Shaping a minibinder for a Rhodococcus fascians DUF3558 protein

The target, a DUF3558 domain-containing protein or possibly one domain of it: MVGLMMLVAGCGESTPSAPNAALPTSTSAAPIATEPWDPCTIPDNAVEVAGLDVESKSSNLFGDAPLSNDWKTCIWTDPDPGSWYFLGAFSGFHSLDDLEANDRFNQFSKVDGLGGYQFLRADRPAGRSCGMAFEVEKGLVYFVLDTRAASEPARDPCVEIENIARTTRASLPPISN

The starting binder, 63 residues long: MKDKFSIADQFFMAVDFADIPPNYDELENLLKELEEEFKKSNLSEEEQKKILFKSVKEIIKSK

In silico complex, binder last:
Amino acid sequence: MVGLMMLVAGCGESTPSAPNAALPTSTSAAPIATEPWDPCTIPDNAVEVAGLDVESKSSNLFGDAPLSNDWKTCIWTDPDPGSWYFLGAFSGFHSLDDLEANDRFNQFSKVDGLGGYQFLRADRPAGRSCGMAFEVEKGLVYFVLDTRAASEPARDPCVEIENIARTTRASLPPISN
Amino acid sequence: MKDKFSIADQFFMAVDFADIPPNYDELENLLKELEEEFKKSNLSEEEQKKILFKSVKEIIKSK
């Protein structure tokens, strides 16, 4: 009597997989994130079209010494020759309210058609930086464009960062409502 | 590593991780002191970066 062997088919132990979560309790969608979206995952082609130097990308500027546990970061420069700025991208489980409460930033204004907010840096000399923030699904993504310490702005930082934001927008997480 | 960031660039970028607004004059003075020390030293670029990052951590911690 080999019926059991059929039940070997019952190896369909298929069954046993049940217990430890039984169902593919995972949703058919991506699981709930346990860490923020990583802005270094913006595709290199989007980075290049945005006018950034893809070879300058750095996710670990400070080695293994974390300065913040709250943010995933990525940094690029514009290309040589004539490089005059760097762009920081930050992603974290935060809200626009958190950014607005930070004294480093002020003058938030909505950017029509983009779903984001431009802001200025109170902790930098006027005309040398600009920011752009997006409330995304389960968090905040923001960019900061800063003129390099030894450079003068070649263009308006706020115009430059808006171009970068528009060009990379499709690569960011969905905007939250 | 293709490091396209000067020491000064990296200093101010590291401050961007601070949750509390830094005093800009204090930061500028600290950077000048670090640059003067680096000129006098035979430290490698890697060693200079370590000192810079330690200095930024102390600023963040003191806030």
């Amino acid at each position: 009597m080999v019926g059991l062997m059929m039940l070997v088919a019952g190896c369909g132990e298929s069954t046993p997989s049940a217990p430890n979560a039984a169902l593919p309790t995972s949703t058919s969608a991506a699981p709930i994130a346990t860490e923020p979206w990583d802005p270094c995952t913006i595709p290199d082609n989007a980075v290049e079209v945005a006018g950034l130097d893809v070879e300058s990308k750095s996710s670990n500027l400070f080695g293994d010494a974390p300065l913040s546990n709250d943010w995933k970061t990525c940094i690029w420069t514009d290309p040589d020759p004539g490089s005059w700025y760097f762009l920081g991208a930050f992603s974290g489980f935060h809200s626009l309210d958190d950014l607005e409460a930070n004294d480093r930033f002020n003058q938030f204004s909505k950017v029509d058609g983009l779903g984001g907010y431009q802001f200025l840096r109170a902790d930098r000399p006027a005309g040398r930086s600009c920011g752009m923030a997006f409330e995304v699904e389960k968090g905040l993504v923001y960019f900061v464009l800063d003129t390099r310490a030894a450079s003068e702005p070649a263009r308006d930082p706020c115009v430059e960062i808006e171009n970068i934001a528009r060009t990379t927008r499709a690569s960011l997480p969905p905007i939250s409502n | 590593m293709k490091d396209k960031f000067s020491i000064a660039d990296q200093f101010f970028m590291a401050v961007d991780f601070a949750d509390i607004p830094p005093n800009y004059d204090e930061l500028e003075n600290l950077l000048k002191e670090l640059e003067e020390e680096f000129k006098k030293s035979n430290l490698s670029e890697e060693e200079q970066k370590k000192i810079l990052f330690k200095s930024v951590k102390e600023i963040i911690k003191s806030k």

The site on the target combines strand residues, including T73, I75, T77, F86 and F90, with loops bearing L61, F62, L67 and W71. Charged residues such as D53, D80, R104, R121, D123, R124, D146 and R148 also line it. All structures and changes in binding described here are computed predictions, unconfirmed by measurement. Each design makes two replacements in the best binder so far, called the working design.

1. What happens with M to H at position 13 and F to W at position 53? The binder's M13 lies against the target's L61, I75 and F86, and its F53 against the target's F62. The design scores below the starting binder, which remains the working design. No reliable pose emerges. Polar histidine may suit that greasy patch poorly, though the larger tryptophan could also be responsible.

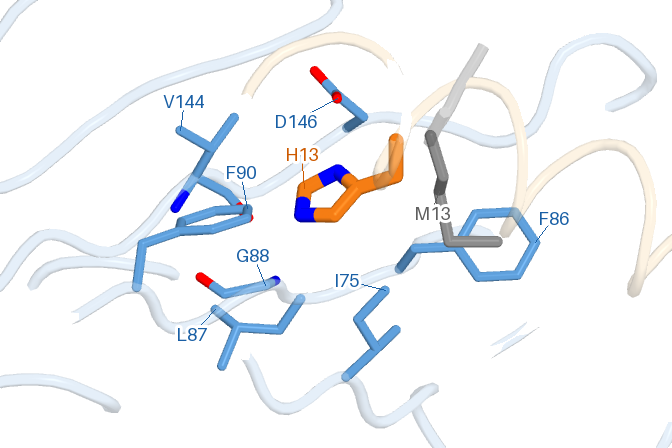
M to H at binder position 13 near target I75, F86 and F90, with the old side chain gray, the new one orange and target residues blue. Dashes in these pictures mark polar contacts in a single prediction; the text counts only contacts that most of the models share.

2. How about D to Q at position 16 with F to R at position 53? The binder's D16 forms salt bridges with target R121 and R124, but sits near the acidic D123 and D146; F53 touches target F62. This design scores about level with the working design and is not adopted. Glutamine meets target F90 and F105 and hydrogen-bonds to Y142, while arginine still reaches F62. New contacts and relief from repulsion may offset the lost salt bridges.

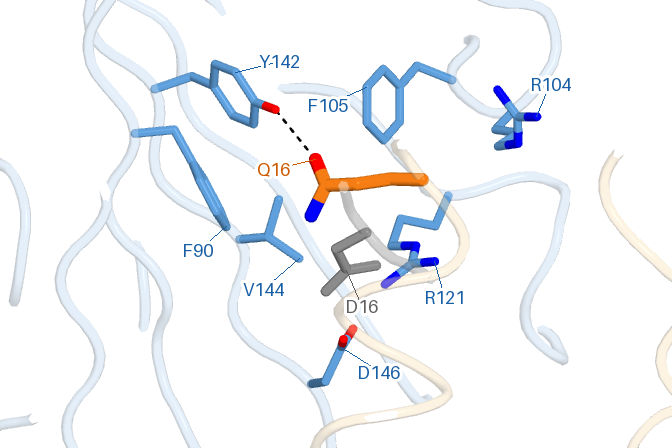
D to Q at binder position 16, with target F90, R104, F105, R121 and Y142.

3. What follows from K to L at position 4 and D to N at position 16? The binder's K4 pairs with target D53 and D80, as D16 does with target R121 and R124. The result is a poorer predicted binder, so neither replacement stays. Its placement is too uncertain to read contacts from, but removing two charged anchors at once is a plausible cause.

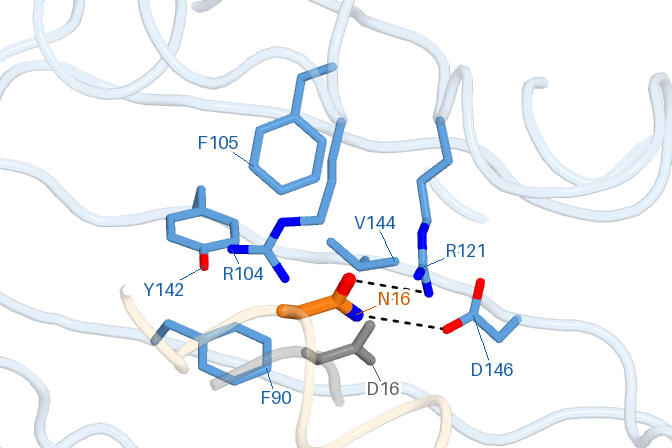
D to N at binder position 16, with target R104, R121 and D146.

4. What do M to R at position 13 and D to E at position 16 do? The methionine rests on target L61, I75 and F86, and the aspartate faces target R121 and R124. The pair scores below the working design and is dropped. The model finds no dependable pose. Arginine would bring a charge onto a nonpolar surface, and glutamate's extra length may misplace the acid.

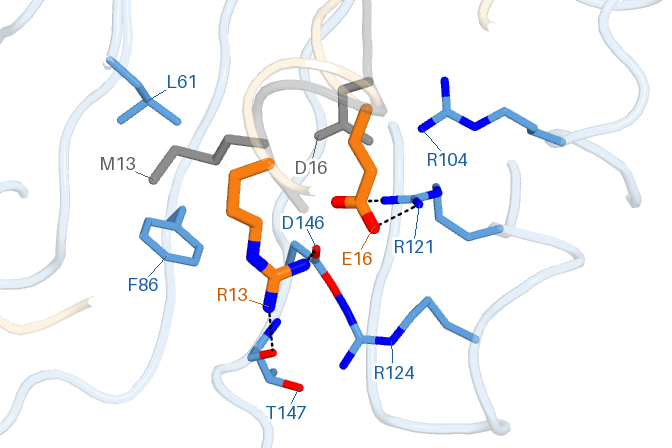
M to R at binder position 13 and D to E at position 16, with target L61, F86, R121 and R124.

5. How does the binder fare with Q to L at position 10 and M to I at position 13? Both old residues, in the first helix, touch target L61, and M13 also meets I75 and F86. This is a better predicted binder and becomes the working design. Both new side chains keep those partners and add target F62, so fuller coverage of the hydrophobic patch probably explains the gain.

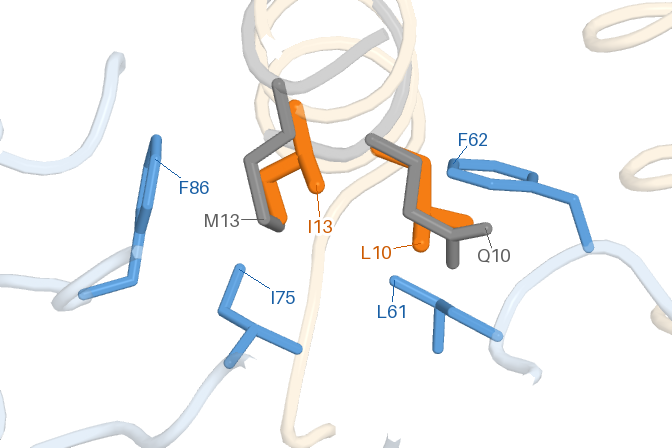
Q to L at binder position 10 and M to I at position 13, with target L61, F62, I75 and F86.

6. What comes of F to E at position 5 and K to P at position 57? The binder's F5 sits on target L61, I75 and T77, and K57, in the third helix, leans on target L67. The design scores far below the working design and is discarded. No trustworthy pose is found. Glutamate puts a charge where a ring lay on nonpolar groups, and proline tends to break helices; either could do the damage.

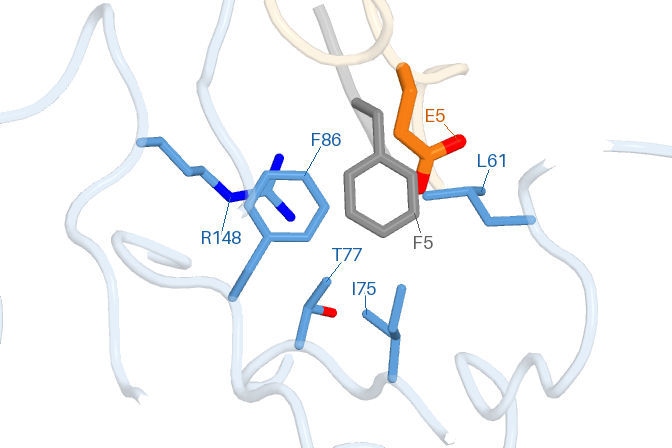
F to E at binder position 5, with target L61, I75, T77 and F86.

7. And P to A at position 22 with Y to L at position 24? The loop proline contacts target D103, R104 and D123, while the tyrosine, in the second helix, only grazes D123. This version scores above the working design and takes its place. Alanine makes little contact, but leucine settles against target D123, R124 and P125. The two changes may together let the second helix sit more snugly on that loop.

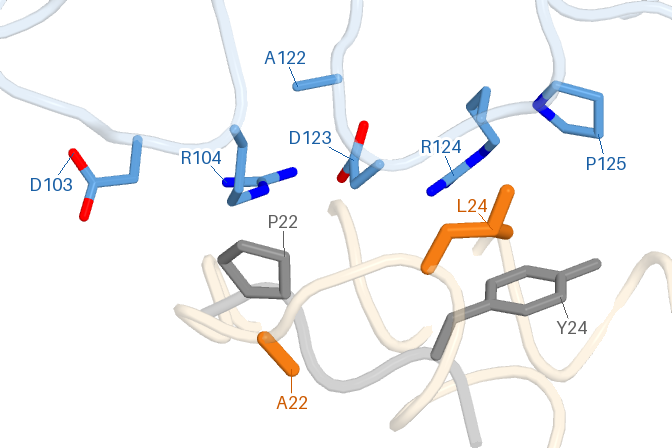
P to A at binder position 22 and Y to L at position 24, with target R104, D123, R124 and P125.

8. What is the effect of D to N at position 16 and L to F at position 24? Here the binder's D16 forms salt bridges with target R104, R121 and R124, and L24 lies along target D123, R124 and P125. A poorer predicted binder results, and the working design stands. Asparagine hydrogen-bonds to target R104, R121 and D146 but cannot form salt bridges, and phenylalanine misses R124. Either loss may contribute.

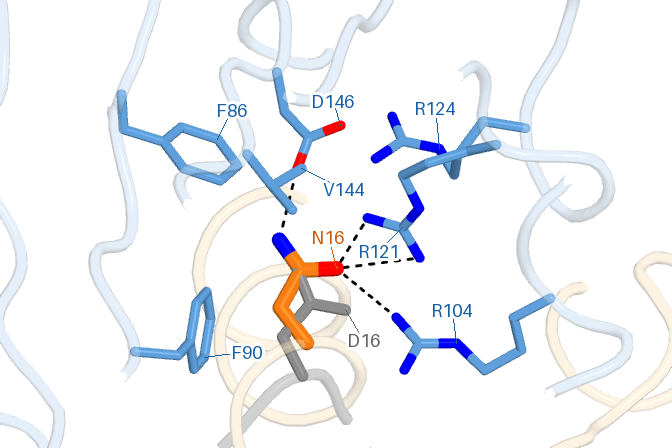
D to N at binder position 16, with target R104, R121, R124 and D146.

9. What about F to Y at both position 5 and position 12? The binder's F5 touches target L61, T77 and F86, while F12 lies against target R124 and shares a backbone hydrogen bond with it. The design scores above the working design, and both tyrosines are carried forward. Y5 adds target I75, and Y12 keeps the same contacts. A closer fit at position 5 may help, though neither replacement is tested alone.

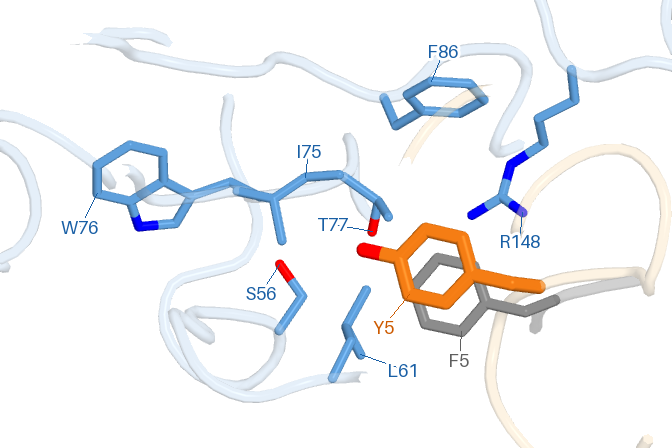
F to Y at binder position 5, with target L61, I75, T77 and F86.

10. Where do I to L at position 13 and D to G at position 19 lead? The isoleucine covers target L61, F62, I75 and F86. The aspartate, in a loop, hydrogen-bonds to target W71 and pairs with R104. This is a far poorer predicted binder and is set aside. The pose shifts, leucine retains only F62 and I75, and glycine hardly reaches W71. Side-chain shape may matter at position 13, but the lost polar anchor could matter as much.

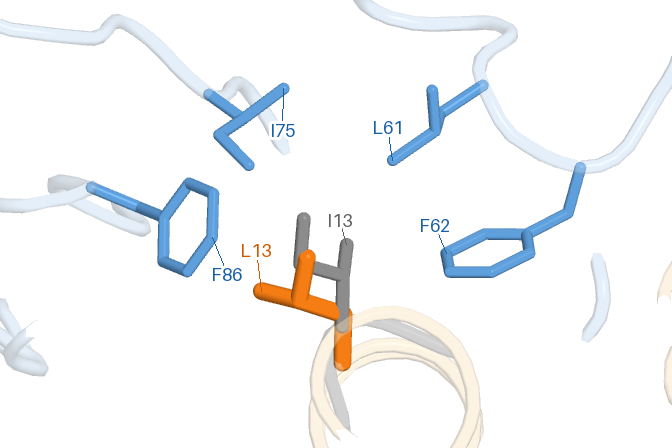
I to L at binder position 13, with target L61, F62, I75 and F86.

11. What happens with K to Y at position 4 and P to D at position 21? The binder's K4 pairs with target D53 and hydrogen-bonds to T77, whereas P21 has no consistent partner. The design is a better predicted binder, and work continues from it. Tyrosine rests on target S56 and T77 and hydrogen-bonds to the E55 backbone, while the aspartate just brushes N102 and R104. The binder's K2 now pairs with target D80, perhaps making up for the lost salt bridge.

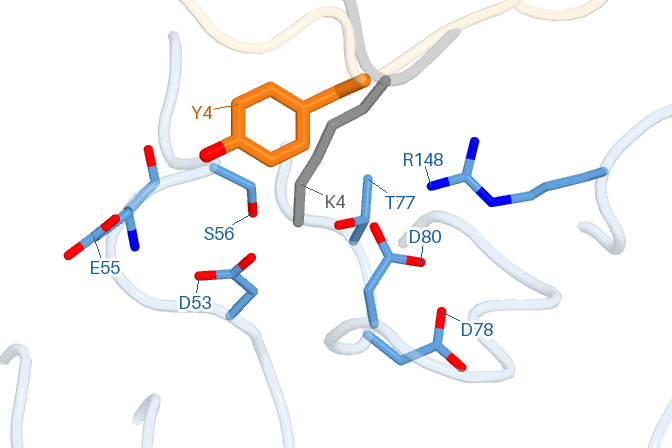
K to Y at binder position 4, with target D53, E55, S56, T77 and D80.

12. How do D to I at position 21 and K to P at position 49 fare? The aspartate lightly touches target N102 and R104, and the lysine hydrogen-bonds to the backbone of target L61. They score far below the working design, and neither is kept. The binder moves on the target, with isoleucine skimming L67 and proline making no lasting contact. Proline removes a hydrogen bond and may distort the third helix.

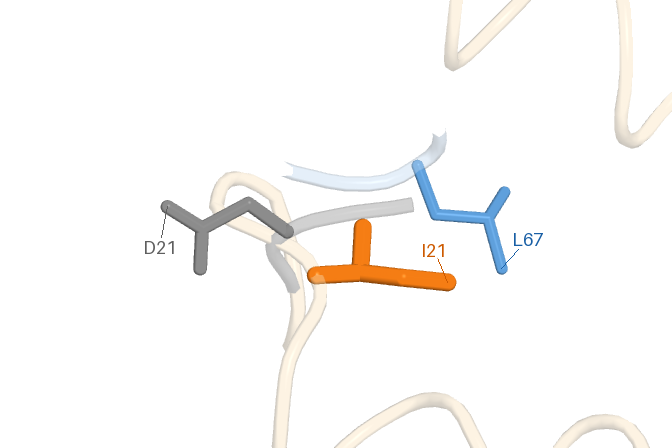
D to I at binder position 21 near target L67, with the earlier binder overlaid on the new pose.

13. What do A to I at position 18 and N to T at position 23 bring? The binder's A18, at the end of the first helix, sits against target L67, and N23 grazes target D123. This design scores below the working design, which is retained. Isoleucine leaves L67 and only brushes target R104, threonine has no regular partner, and the binder's D19 no longer lies against target W71. Position 18 may lack room for a branched side chain.

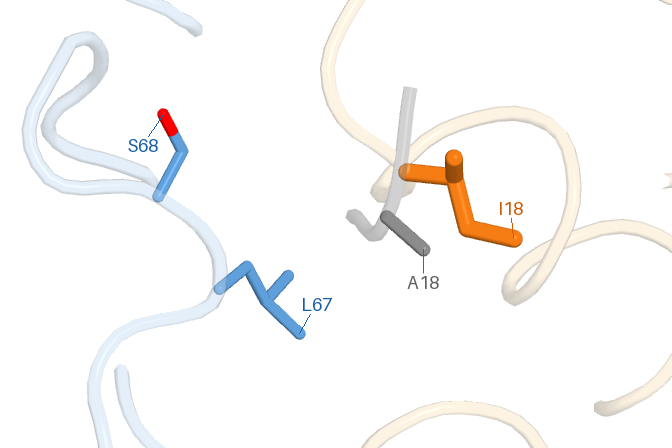
A to I at binder position 18, with target L67 and S68.

14. What if A to I at position 18 comes with F to M at position 17? The alanine touches target L67, and the binder's F17 spans target F62, L67, T73, I75 and F90. The combination is a far poorer predicted binder and goes no further. Methionine loses F62 and I75, and isoleucine again leaves L67. A flexible chain probably cannot cover this hollow as a broad ring does.

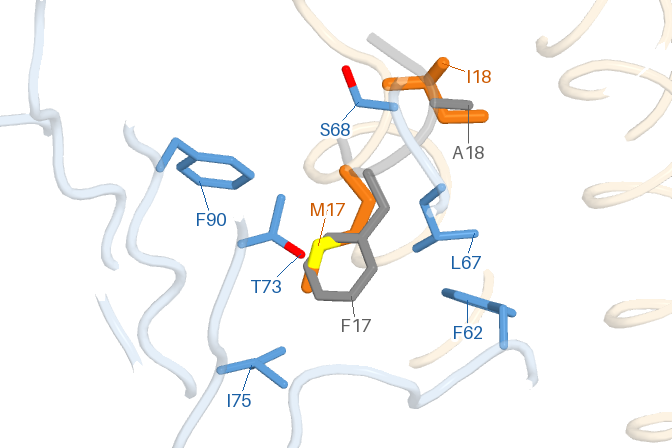
F to M at binder position 17 and A to I at position 18, with target F62, L67, T73, I75 and F90.

15. How about N to T at position 23 with F to V at position 53? The asparagine scarcely meets target D123, and the phenylalanine lies on target F62 and L67. This pair scores above the working design and replaces it. Valine keeps both partners with less bulk, while threonine has no persistent contact, so the contacts do not explain the gain. Threonine's presence here also casts more suspicion on isoleucine in design 13.

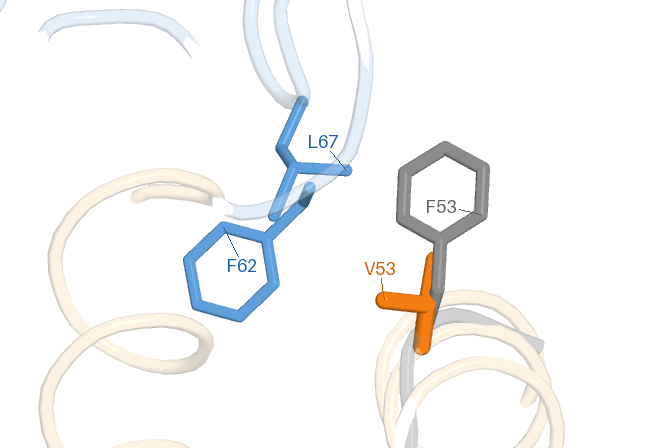
F to V at binder position 53, with target F62 and L67.

16. What results from A to I at position 18 and L to Y at position 43? The binder's A18 rests on target L67, while L43, in a loop, has no stable target contact. The design scores far below the working design and is not taken up. Isoleucine only skims target L67 and S68, and the neighboring binder residues F17 and D19 lose target F62 and a hydrogen bond to W71, respectively. Crowding again seems likely, though tyrosine, still off the interface, could affect the fold.

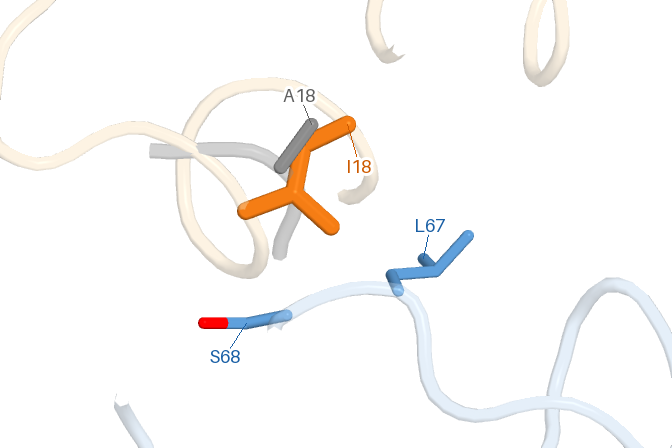
A to I at binder position 18, beside target L67 and S68.

17. What do F to M at position 17 and L to M at position 27 do? The phenylalanine contacts target F62, L67, T73, I75 and F90, and the leucine lightly touches target D123 and R124. This is a poorer predicted binder, leaving the working design unchanged. The binder's M27 lies against D123, but M17 loses I75 and F90. As in design 14, methionine appears to fill the hollow incompletely.

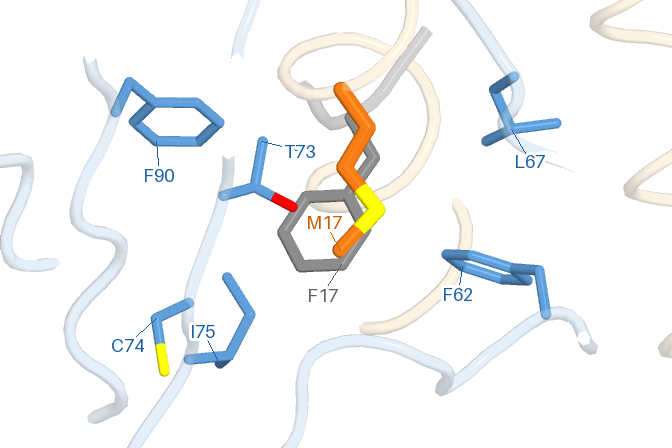
F to M at binder position 17, with target F62, L67, T73, I75 and F90.

The best overall is design 15, which also carries the replacements from designs 5, 7, 9 and 11. It is a far better predicted binder than the start, and its interface is modelled with confidence.

Its sequence: MKDYYSIADLFYIAVDFADIDATLDELENLLKELEEEFKKSNLSEEEQKKILVKSVKEIIKSK

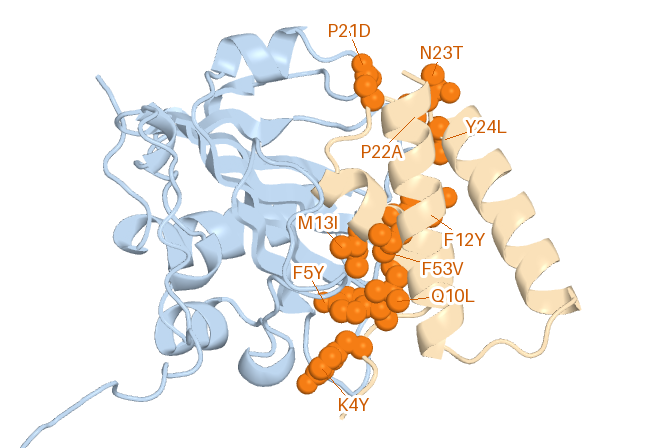
The whole final complex, with the target pale blue, the binder pale orange and side chains that differ from the start as orange spheres.

What does this target want from a binder? The predictions favor a well-fitted hydrophobic face over the target's L61, F62, L67, I75, F86 and F90. On the binder, that means aromatic rings at positions 5 and 17, leucine at 10, isoleucine at 13 and small alanines at 14 and 18. Valine is enough at 53, and leucine at 24 suits the target loop from D123 to P125.

Around that face, the predictions favor binder acids that meet the target's arginines: D9 with R148, D16 with R121 and R124, and D19 with R104, although glutamine at 16 holds level in one pairing. The binder's Y4, Y12 and K2 complete the rim, meeting target S56, R124 and D80, respectively. Because replacements come in pairs, individual blame remains an inference, but the predictions argue against polar or charged residues at 13, an acid at 5, methionine at 17, isoleucine at 18, glycine at 19 and proline in the third helix.